Q: How does an antibody grip a surface where charged side chains, exposed backbone and scattered hydrophobic groups lie side by side? Burying a polar group costs it its water, so it usually needs a new partner. That is the problem posed by this site on a Prevotella protein containing an RNA polymerase alpha subunit C-terminal domain.

The target sequence is: MVQGEIELSEEMKQILSTSIYDVGFSRRTINALGNADLRYIKEVVNLTDGQLLRVPNFGRTCLEEVKNYAKEKGLIVGGKY

The starting Fv is: VH: QVQLQESGPGLVKPSETLSLTCTVSGFSISFHSVHWVRQAPGKGLEWLGVIGSNGRTDYNTPFTSRLTISVDTSKNQFSLKLSSVTAADTAVYYCARSLDMAFDHWGQGTLVTVSS VL: EIVLTQSPDFQSVTPKEKVTITCRASQSSSKYLHWYQQKPDQSPKLLIKHDSELESGIPSRFSGSGSGTDFTLTINSLEAEDAATYYCQQHYYFSETFGQGTKLEIK

A model of the two together, with the target as the first chain:
Amino acid sequence: MVQGEIELSEEMKQILSTSIYDVGFSRRTINALGNADLRYIKEVVNLTDGQLLRVPNFGRTCLEEVKNYAKEKGLIVGGKY
Amino acid sequence: QVQLQESGPGLVKPSETLSLTCTVSGFSISFHSVHWVRQAPGKGLEWLGVIGSNGRTDYNTPFTSRLTISVDTSKNQFSLKLSSVTAADTAVYYCARSLDMAFDHWGQGTLVTVSS
Amino acid sequence: EIVLTQSPDFQSVTPKEKVTITCRASQSSSKYLHWYQQKPDQSPKLLIKHDSELESGIPSRFSGSGSGTDFTLTINSLEAEDAATYYCQQHYYFSETFGQGTKLEIK
């Protein structure tokens, strides 16, 4: 295997594999992400602000929730995890 | 070993507040949500509410005015308070850990009887 | 609001028979359904998660199937210890997460 992948701590791997349903996002945010088949934190934070805002019913308030969680966990929305 | 354990008074008088705790171990509360579910004698399971890993709560609609769920992370304890209880609130109360929407670990449950 | 309706409410069953329990959702608004077993005086136990994934430590005689609004729990060769009440659950949207239960008794 090529060693070009970002090396992640075990803690970060666990954060990235957290289900959106266990975080405590608002019902609107959960519904929007779930309907777009974005189930885990990794999938969500690998999208950019612009990509997330194109998710149906996912507006700026939803983006703020995701960004606040990401900041708390040391993640960057639009990262490459 | 993942464990959840409910505790609290088994008897509560009508109109008072039912107060329970759930002590957890064997998992990080930073990665899981904890739910409360109850079961009246001889009846099915009824979901009460959840507290997410970020501390946000969400409650089943009939309970929104009476239910409070909270966490004390320093003690690994979750709390449930249900105000203005009646005989209809007599039930076994469970706390359960959620992993990706499934309740994979449950406490043993504690019976609370609402009686004069 | 999603209502989960199980069928049957009660079934008297013979060991070694195949048993099928159904769960019907009033509408398809969740991607996954879970099944729990509850024996008398015990807490519920997760059997099947996400429609058909067998939980670790659950015997392979249990299986789940279905999609959309119609889901099935199957016990392929019933054992006496399987006498219990079975619940389906969709928790995703803000209420009404369990079916009413299906009680199995050994004949």

A: Every structure and outcome here is a computed prediction, plausible but unconfirmed by experiment. Numbering is sequential along each chain. Antibody residues carry VH or VL, and unlabelled residues belong to the target. Each variant is compared with its parent, the best design so far.

Q: In CDR-H1, VH Phe31 lies against Gln14 and Ile15, and VH Ser33 hydrogen-bonds to Asp22. What does VH F31M+S33R do?

A: It is expected to be a much weaker binder, with no dependable placement on the target. Arginine could pair with aspartate, but may be too long for the serine's space. Neither change is isolated.

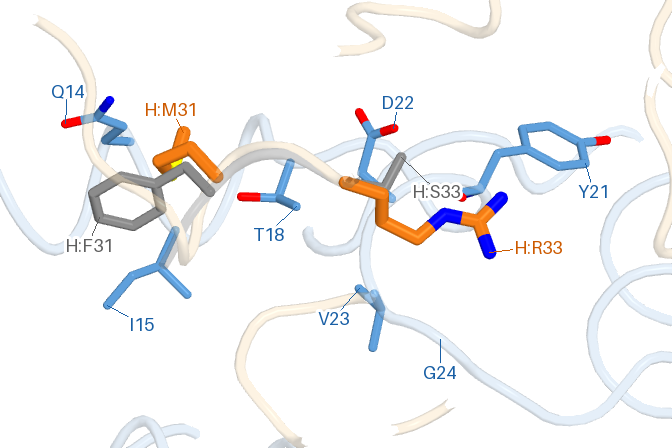
VH F31M+S33R laid onto the parent's pose near Gln14, Ile15 and Asp22, with old side chains gray, new ones orange and target residues blue. Dashes in these pictures mark polar contacts in a single prediction; the text goes by what most predictions agree on, which may be fewer bonds.

Q: VH Met101 in CDR-H3 rests on Tyr21, while VL Lys31 in CDR-L1 grazes Gly34. What about VH M101L + VL K31R?

A: A far weaker binder is expected. The complex is too uncertain to show which change does the harm.

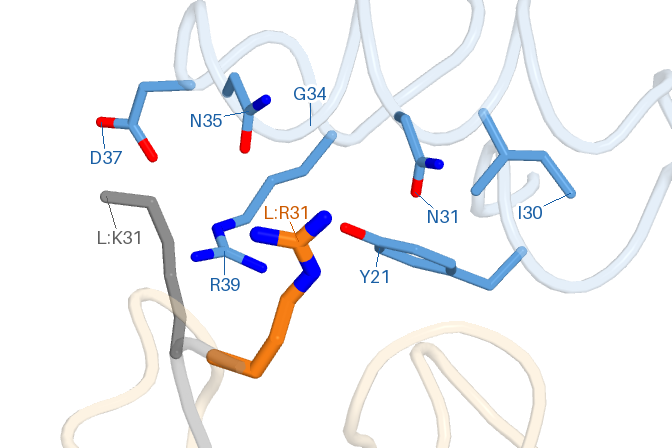
VL K31R near Tyr21, Gly34 and Asp37.

Q: And VH F31N alone, replacing the ring beside Gln14 and Ile15?

A: That is expected to be a much weaker binder, without a reliable pose. This parent probably depends on the ring's packing against the target helix.

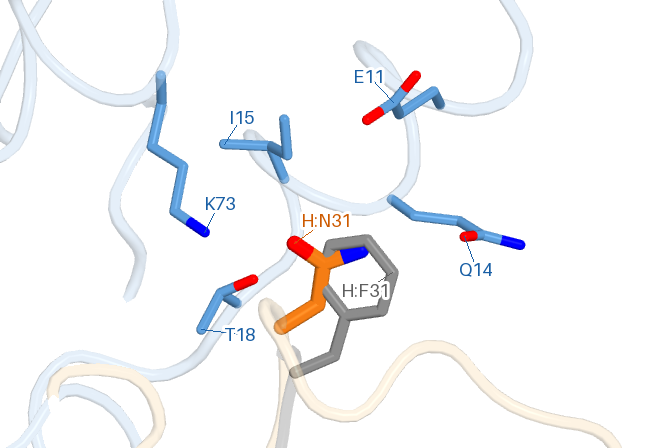
VH F31N beside Gln14, Ile15 and Thr18.

Q: VH Arg56 in CDR-H2 runs along Gly24, Phe25 and Ser26, bonding to the Phe25 backbone. VL Tyr92 in CDR-L3 just reaches Asn31. How does VH R56W + VL Y92V fare?

A: The expectation is a far weaker binder, and no clear arrangement emerges. A rigid indole may follow that loop poorly, though the valine could also be responsible.

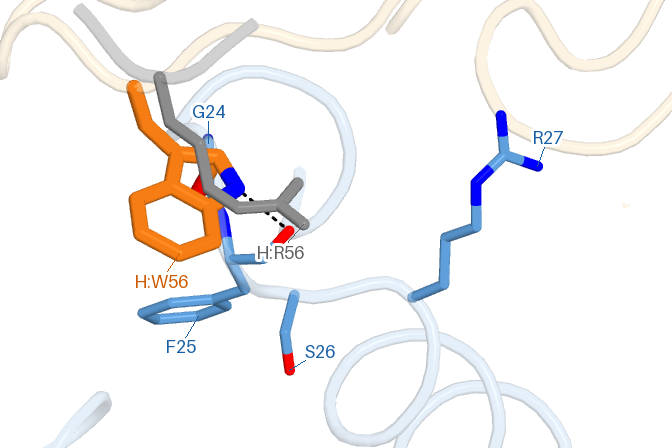
VH R56W beside Gly24, Phe25 and Ser26.

Q: What of VH F31N+S33A, at the positions touching Gln14, Ile15 and Asp22?

A: This variant is expected to be a much weaker binder, with its position unresolved. Alanine cannot supply the serine's hydrogen bond, but VH F31N already causes a large loss in this parent, so the alanine's cost is unknown.

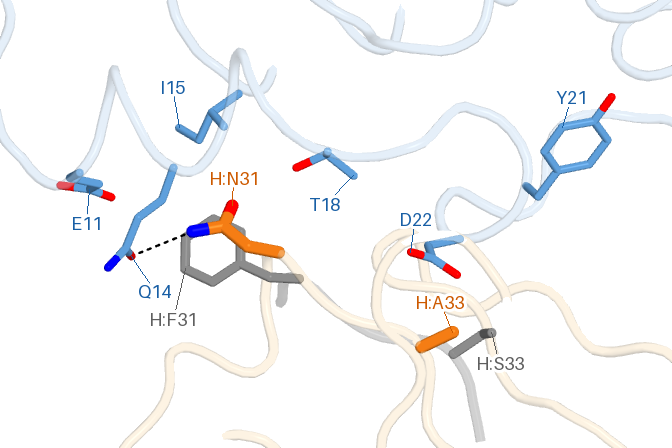
VH F31N+S33A near Gln14, Ile15 and Asp22.

Q: VL K31L replaces only the lysine that skims Gly34. What happens?

A: It is expected to make a far weaker binder, which cannot be placed with confidence. The lysine's slight contact does not explain so large an effect.

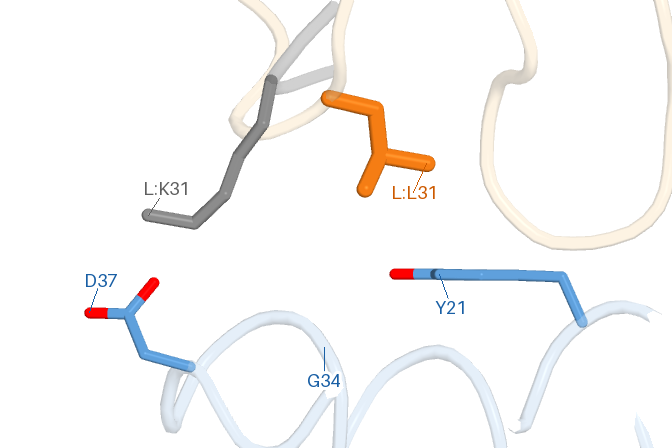
VL K31L laid onto the parent's pose near Tyr21, Gly34 and Asp37.

Q: VH Gly52 in CDR-H2 makes only glancing contact with Asp22, Val23 and Gly24. What does VH G52W + VL K31Y give, again replacing the lysine by Gly34?

A: This is expected to be a much stronger binder, and it becomes the parent. VH Trp52 covers those three residues, and VL Tyr31 meets Tyr21. VH Ser30 and VH Ser53 gain hydrogen bonds to Lys73, the latter also to Tyr69. Meanwhile, VH Asp58 loses its salt bridge to Arg27, and VH Arg56 loses some packing. The added aromatic surface plausibly outweighs those losses, although neither ring can take sole credit.

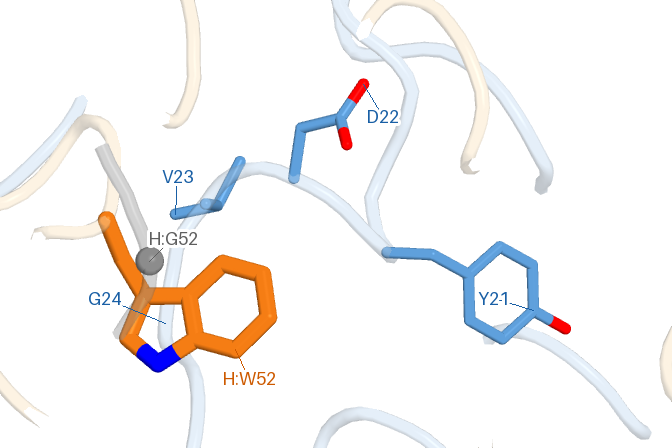
VH G52W beside Asp22, Val23 and Gly24.

Q: VH Asn54 bonds to the backbone of Val23 and Gly24 and touches Tyr69. VL Tyr93 lies against Arg27, Ile30 and Asn31, hydrogen-bonding to Asn31. What about VH N54T + VL Y93R?

A: A much weaker binder is expected, with no trustworthy pose. Threonine may miss the asparagine's bonds, and arginine may be repelled by Arg27, but their effects cannot be separated here.

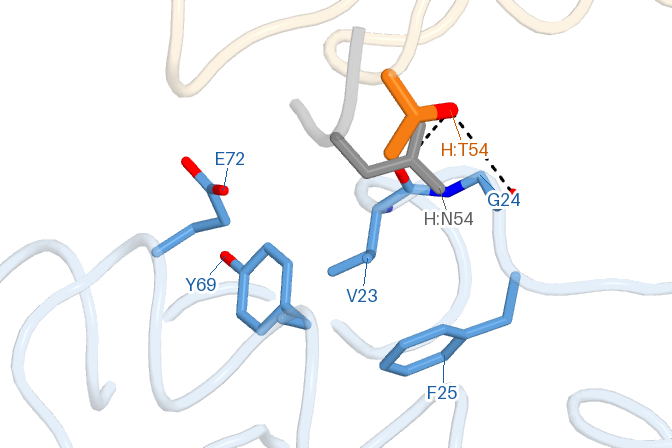
VH N54T near Val23, Gly24 and Tyr69.

Q: VL Phe94 in CDR-L3 contacts Ser26, Arg27 and Ile30. What does the extra hydroxyl of VL F94Y do?

A: The variant is expected to be a stronger binder, and the change is carried forward. Tyrosine keeps the packing against Arg27 and Ile30 and adds hydrogen bonds to the backbone of Phe25 and Arg27. It likely helps by satisfying exposed backbone groups while preserving the ring.

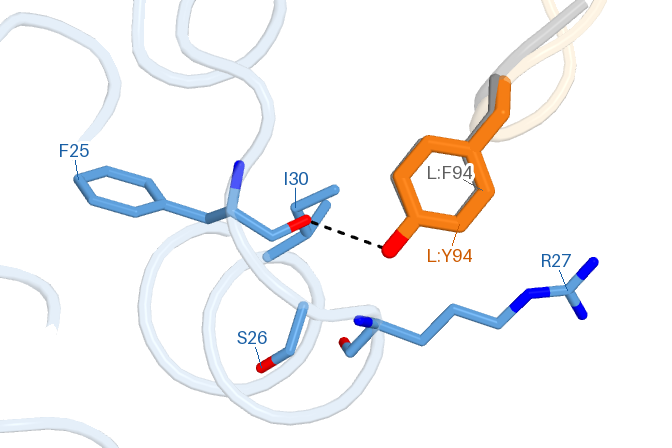
VL F94Y with Phe25, Arg27 and Ile30.

Q: VH Trp52 spans Asp22 to Gly24, and VH Leu99 in CDR-H3 brushes Asp22. How does VH W52Y+L99F compare?

A: It is expected to be a far weaker binder. VH Tyr52 still covers that stretch and reaches Tyr21, and VH Phe99 meets Tyr40. However, CDR-H1 loses contacts with Glu11, Thr18 and Lys73, suggesting that the new rings shift how the antibody sits.

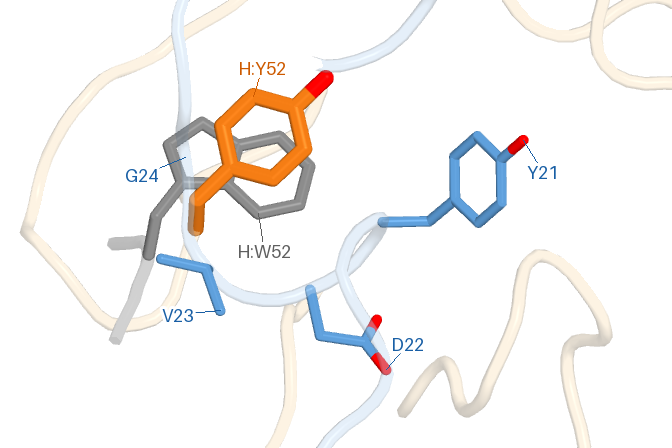
VH W52Y beside Tyr21, Asp22, Val23 and Gly24.

Q: VH N54Q lengthens the side chain that bonds to the Val23 and Gly24 backbone. What follows?

A: A much weaker binder is the expected result, and its docking is uncertain. The amide remains, but an extra methylene probably carries it past its partners.

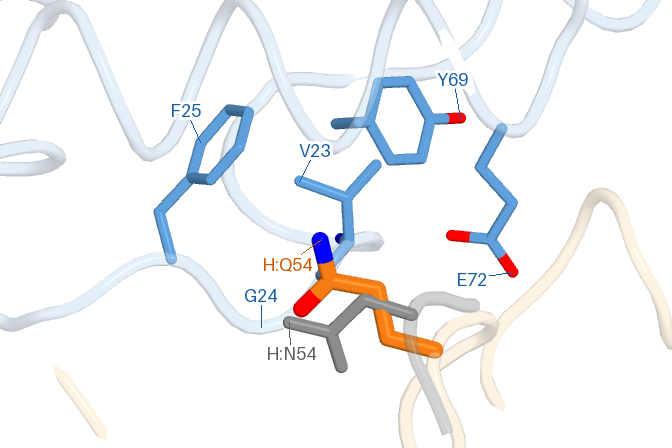
VH N54Q near Val23, Gly24 and Tyr69.

Q: And VL Y93Q, replacing the ring against Arg27, Ile30 and Asn31?

A: That is expected to be a far weaker binder. Glutamine keeps only the Arg27 contact, and VH Ser53 loses its bonds to Tyr69 and Lys73. VL Tyr31 picks up a bond to Asn31, which apparently cannot make up for the missing ring.

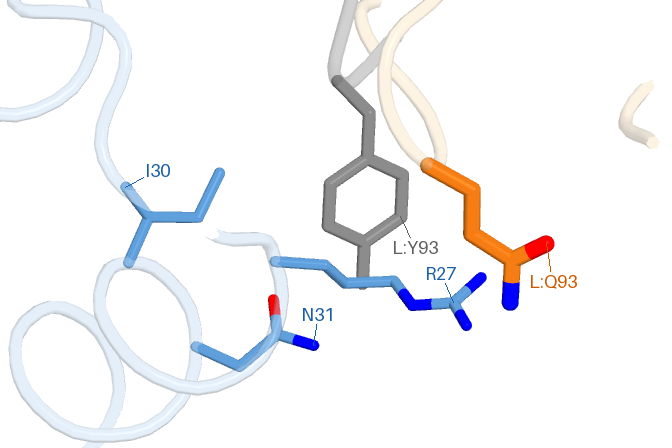
VL Y93Q with Arg27, Ile30 and Asn31.

Q: VH Ser28 scarcely reaches Gln14. VH Phe31 now touches Glu11, Gln14 and Ile15, and its backbone bonds to Thr18. What does VH S28L+F31L do?

A: A weaker binder is expected, though the drop is more moderate. VH Leu28 takes over the Glu11 contact, VH Leu31 meets Gln14, Ile15 and Lys73, and VL Tyr94 loses touch with Ile30. The leucines may replace the ring's packing only in part.

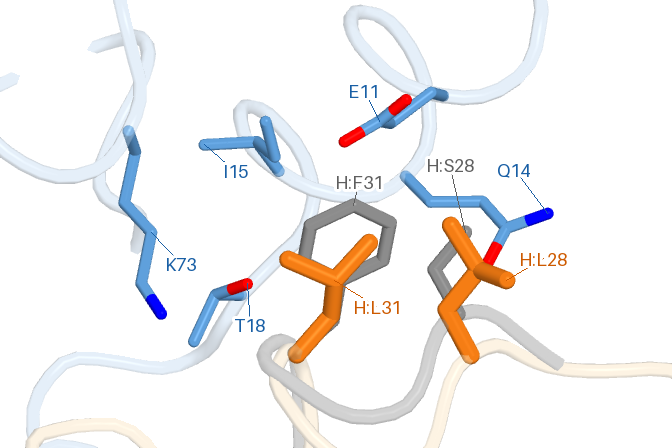
VH S28L+F31L near Glu11, Gln14, Ile15 and Lys73.

Q: What if VH M101F puts a ring where methionine rests on Tyr21?

A: The variant is expected to be a much weaker binder, lacking a well-defined pose. The space may need a flexible, unbranched side chain, which would also fit the earlier variant with leucine here.

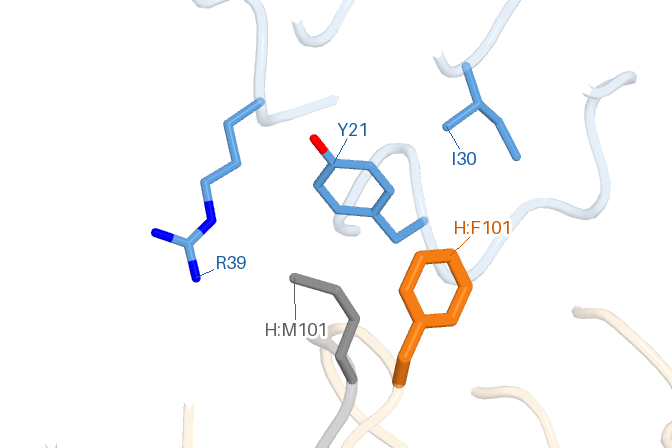
VH M101F near Tyr21, Ile30 and Arg39.

Q: VH F31N + VL H91R changes the ring against Glu11, Gln14 and Ile15, along with a CDR-L3 histidine at the edge of Tyr21. What is the outcome?

A: This pair is expected to give a stronger binder, and the variant becomes the parent. VL Arg91 forms a salt bridge with Asp22 and bonds to the Tyr21 backbone. VH Asn31 keeps the Ile15 contact and the backbone bond to Thr18. Since VH F31N fares badly in the starting design, the arginine plausibly drives the gain, but the parent also differs and no variant isolates it.

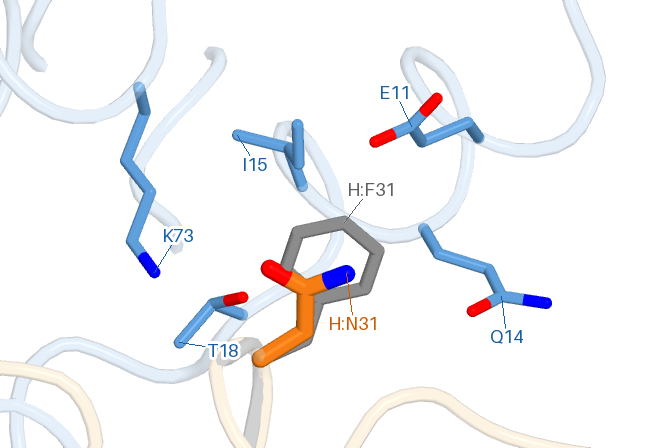
VH F31N beside Glu11, Gln14, Ile15 and Thr18.

Q: VH Ser98 hydrogen-bonds to Asp22, which VH Trp52 covers along with Val23 and Gly24. What about VH W52Y+S98M?

A: It is expected to be a far weaker binder, with no convincing fit. Methionine removes a hydroxyl partner from Asp22 and may crowd it, though the tyrosine could account for the loss.

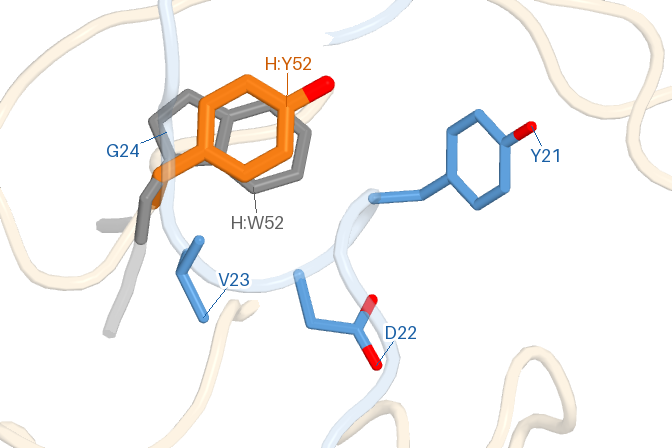
VH W52Y near Asp22, Val23 and Gly24.

Q: VH Ser53 bonds to Tyr69 and the Asp22 backbone, and VL Arg91 holds Asp22 and the Tyr21 backbone. How does VH S53Y + VL R91L fare?

A: A much weaker binder is expected, and its contacts cannot be read reliably. Leucine cannot form the salt bridge, and tyrosine may be too bulky for the serine's place. Either could be enough.

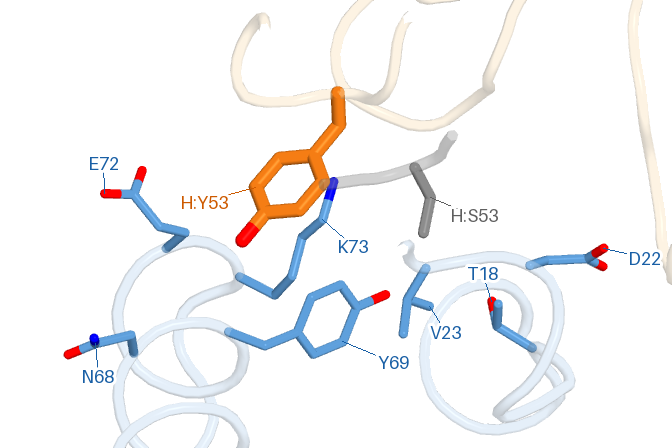
VH S53Y near Asp22, Tyr69 and Lys73.

Q: What does VH W52Y do alone, where the indole covers Asp22, Val23 and Gly24?

A: It is expected to yield a far weaker binder. Tyrosine touches the same residues, yet VL Arg91 loses its salt bridge, and VL Tyr93 loses its Ile30 contact and Asn31 bond. The larger indole seems to seat the whole interface, consistent with the losses in both paired variants containing this change.

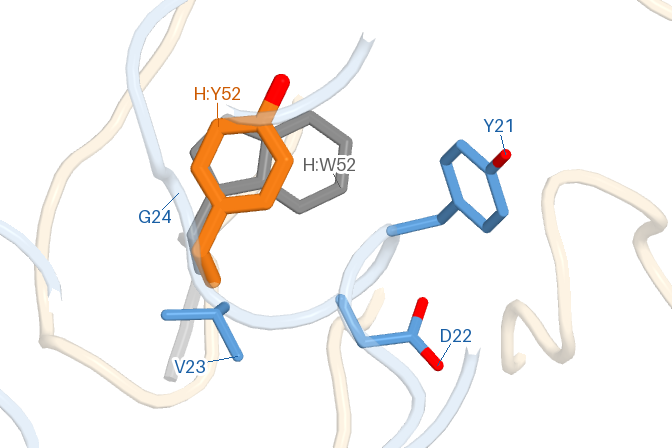
VH W52Y with Tyr21, Asp22, Val23 and Gly24.

Q: Which design comes out best overall?

A: The one carrying VH F31N+G52W and VL K31Y+H91R+F94Y. It is expected to be a much stronger binder than the start, and its interface is predicted with confidence.

Its sequence is: VH: QVQLQESGPGLVKPSETLSLTCTVSGFSISNHSVHWVRQAPGKGLEWLGVIWSNGRTDYNTPFTSRLTISVDTSKNQFSLKLSSVTAADTAVYYCARSLDMAFDHWGQGTLVTVSS VL: EIVLTQSPDFQSVTPKEKVTITCRASQSSSYYLHWYQQKPDQSPKLLIKHDSELESGIPSRFSGSGSGTDFTLTINSLEAEDAATYYCQQRYYYSETFGQGTKLEIK

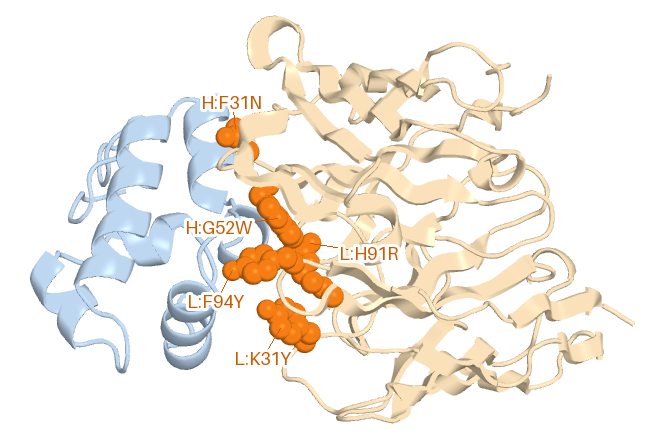
The final complex, with the target pale blue, the binder pale orange and side chains that differ from the start as orange spheres.

Q: What does this target want from a binder?

A: The predictions favor polar partners around Asp22, framed by aromatic packing. VH Ser33 and VH Ser98 offer that aspartate small hydroxyls, and VL Arg91 offers a positive charge. The stretch through Gly24 suits tryptophan at VH 52 and asparagine's short amide at VH 54, with VH Ser53 bonding between them. Tyr21 is met by flexible VH Met101 and aromatic VL Tyr31, while the Arg27 and Ile30 patch favors tyrosines at VL 93 and 94, which both pack and hydrogen-bond. VH Asp100 and VL Tyr32 engage Arg39, though no variant tests them.

The predictions argue against shrinking VH Trp52, lengthening VH Asn54, putting a ring at VH 101 or removing the one at VL 93. Bulky replacements for the serines around Asp22 also look risky, though they appear only alongside other changes. Context matters too, since asparagine at VH 31 is tolerated only in a design with added contacts elsewhere.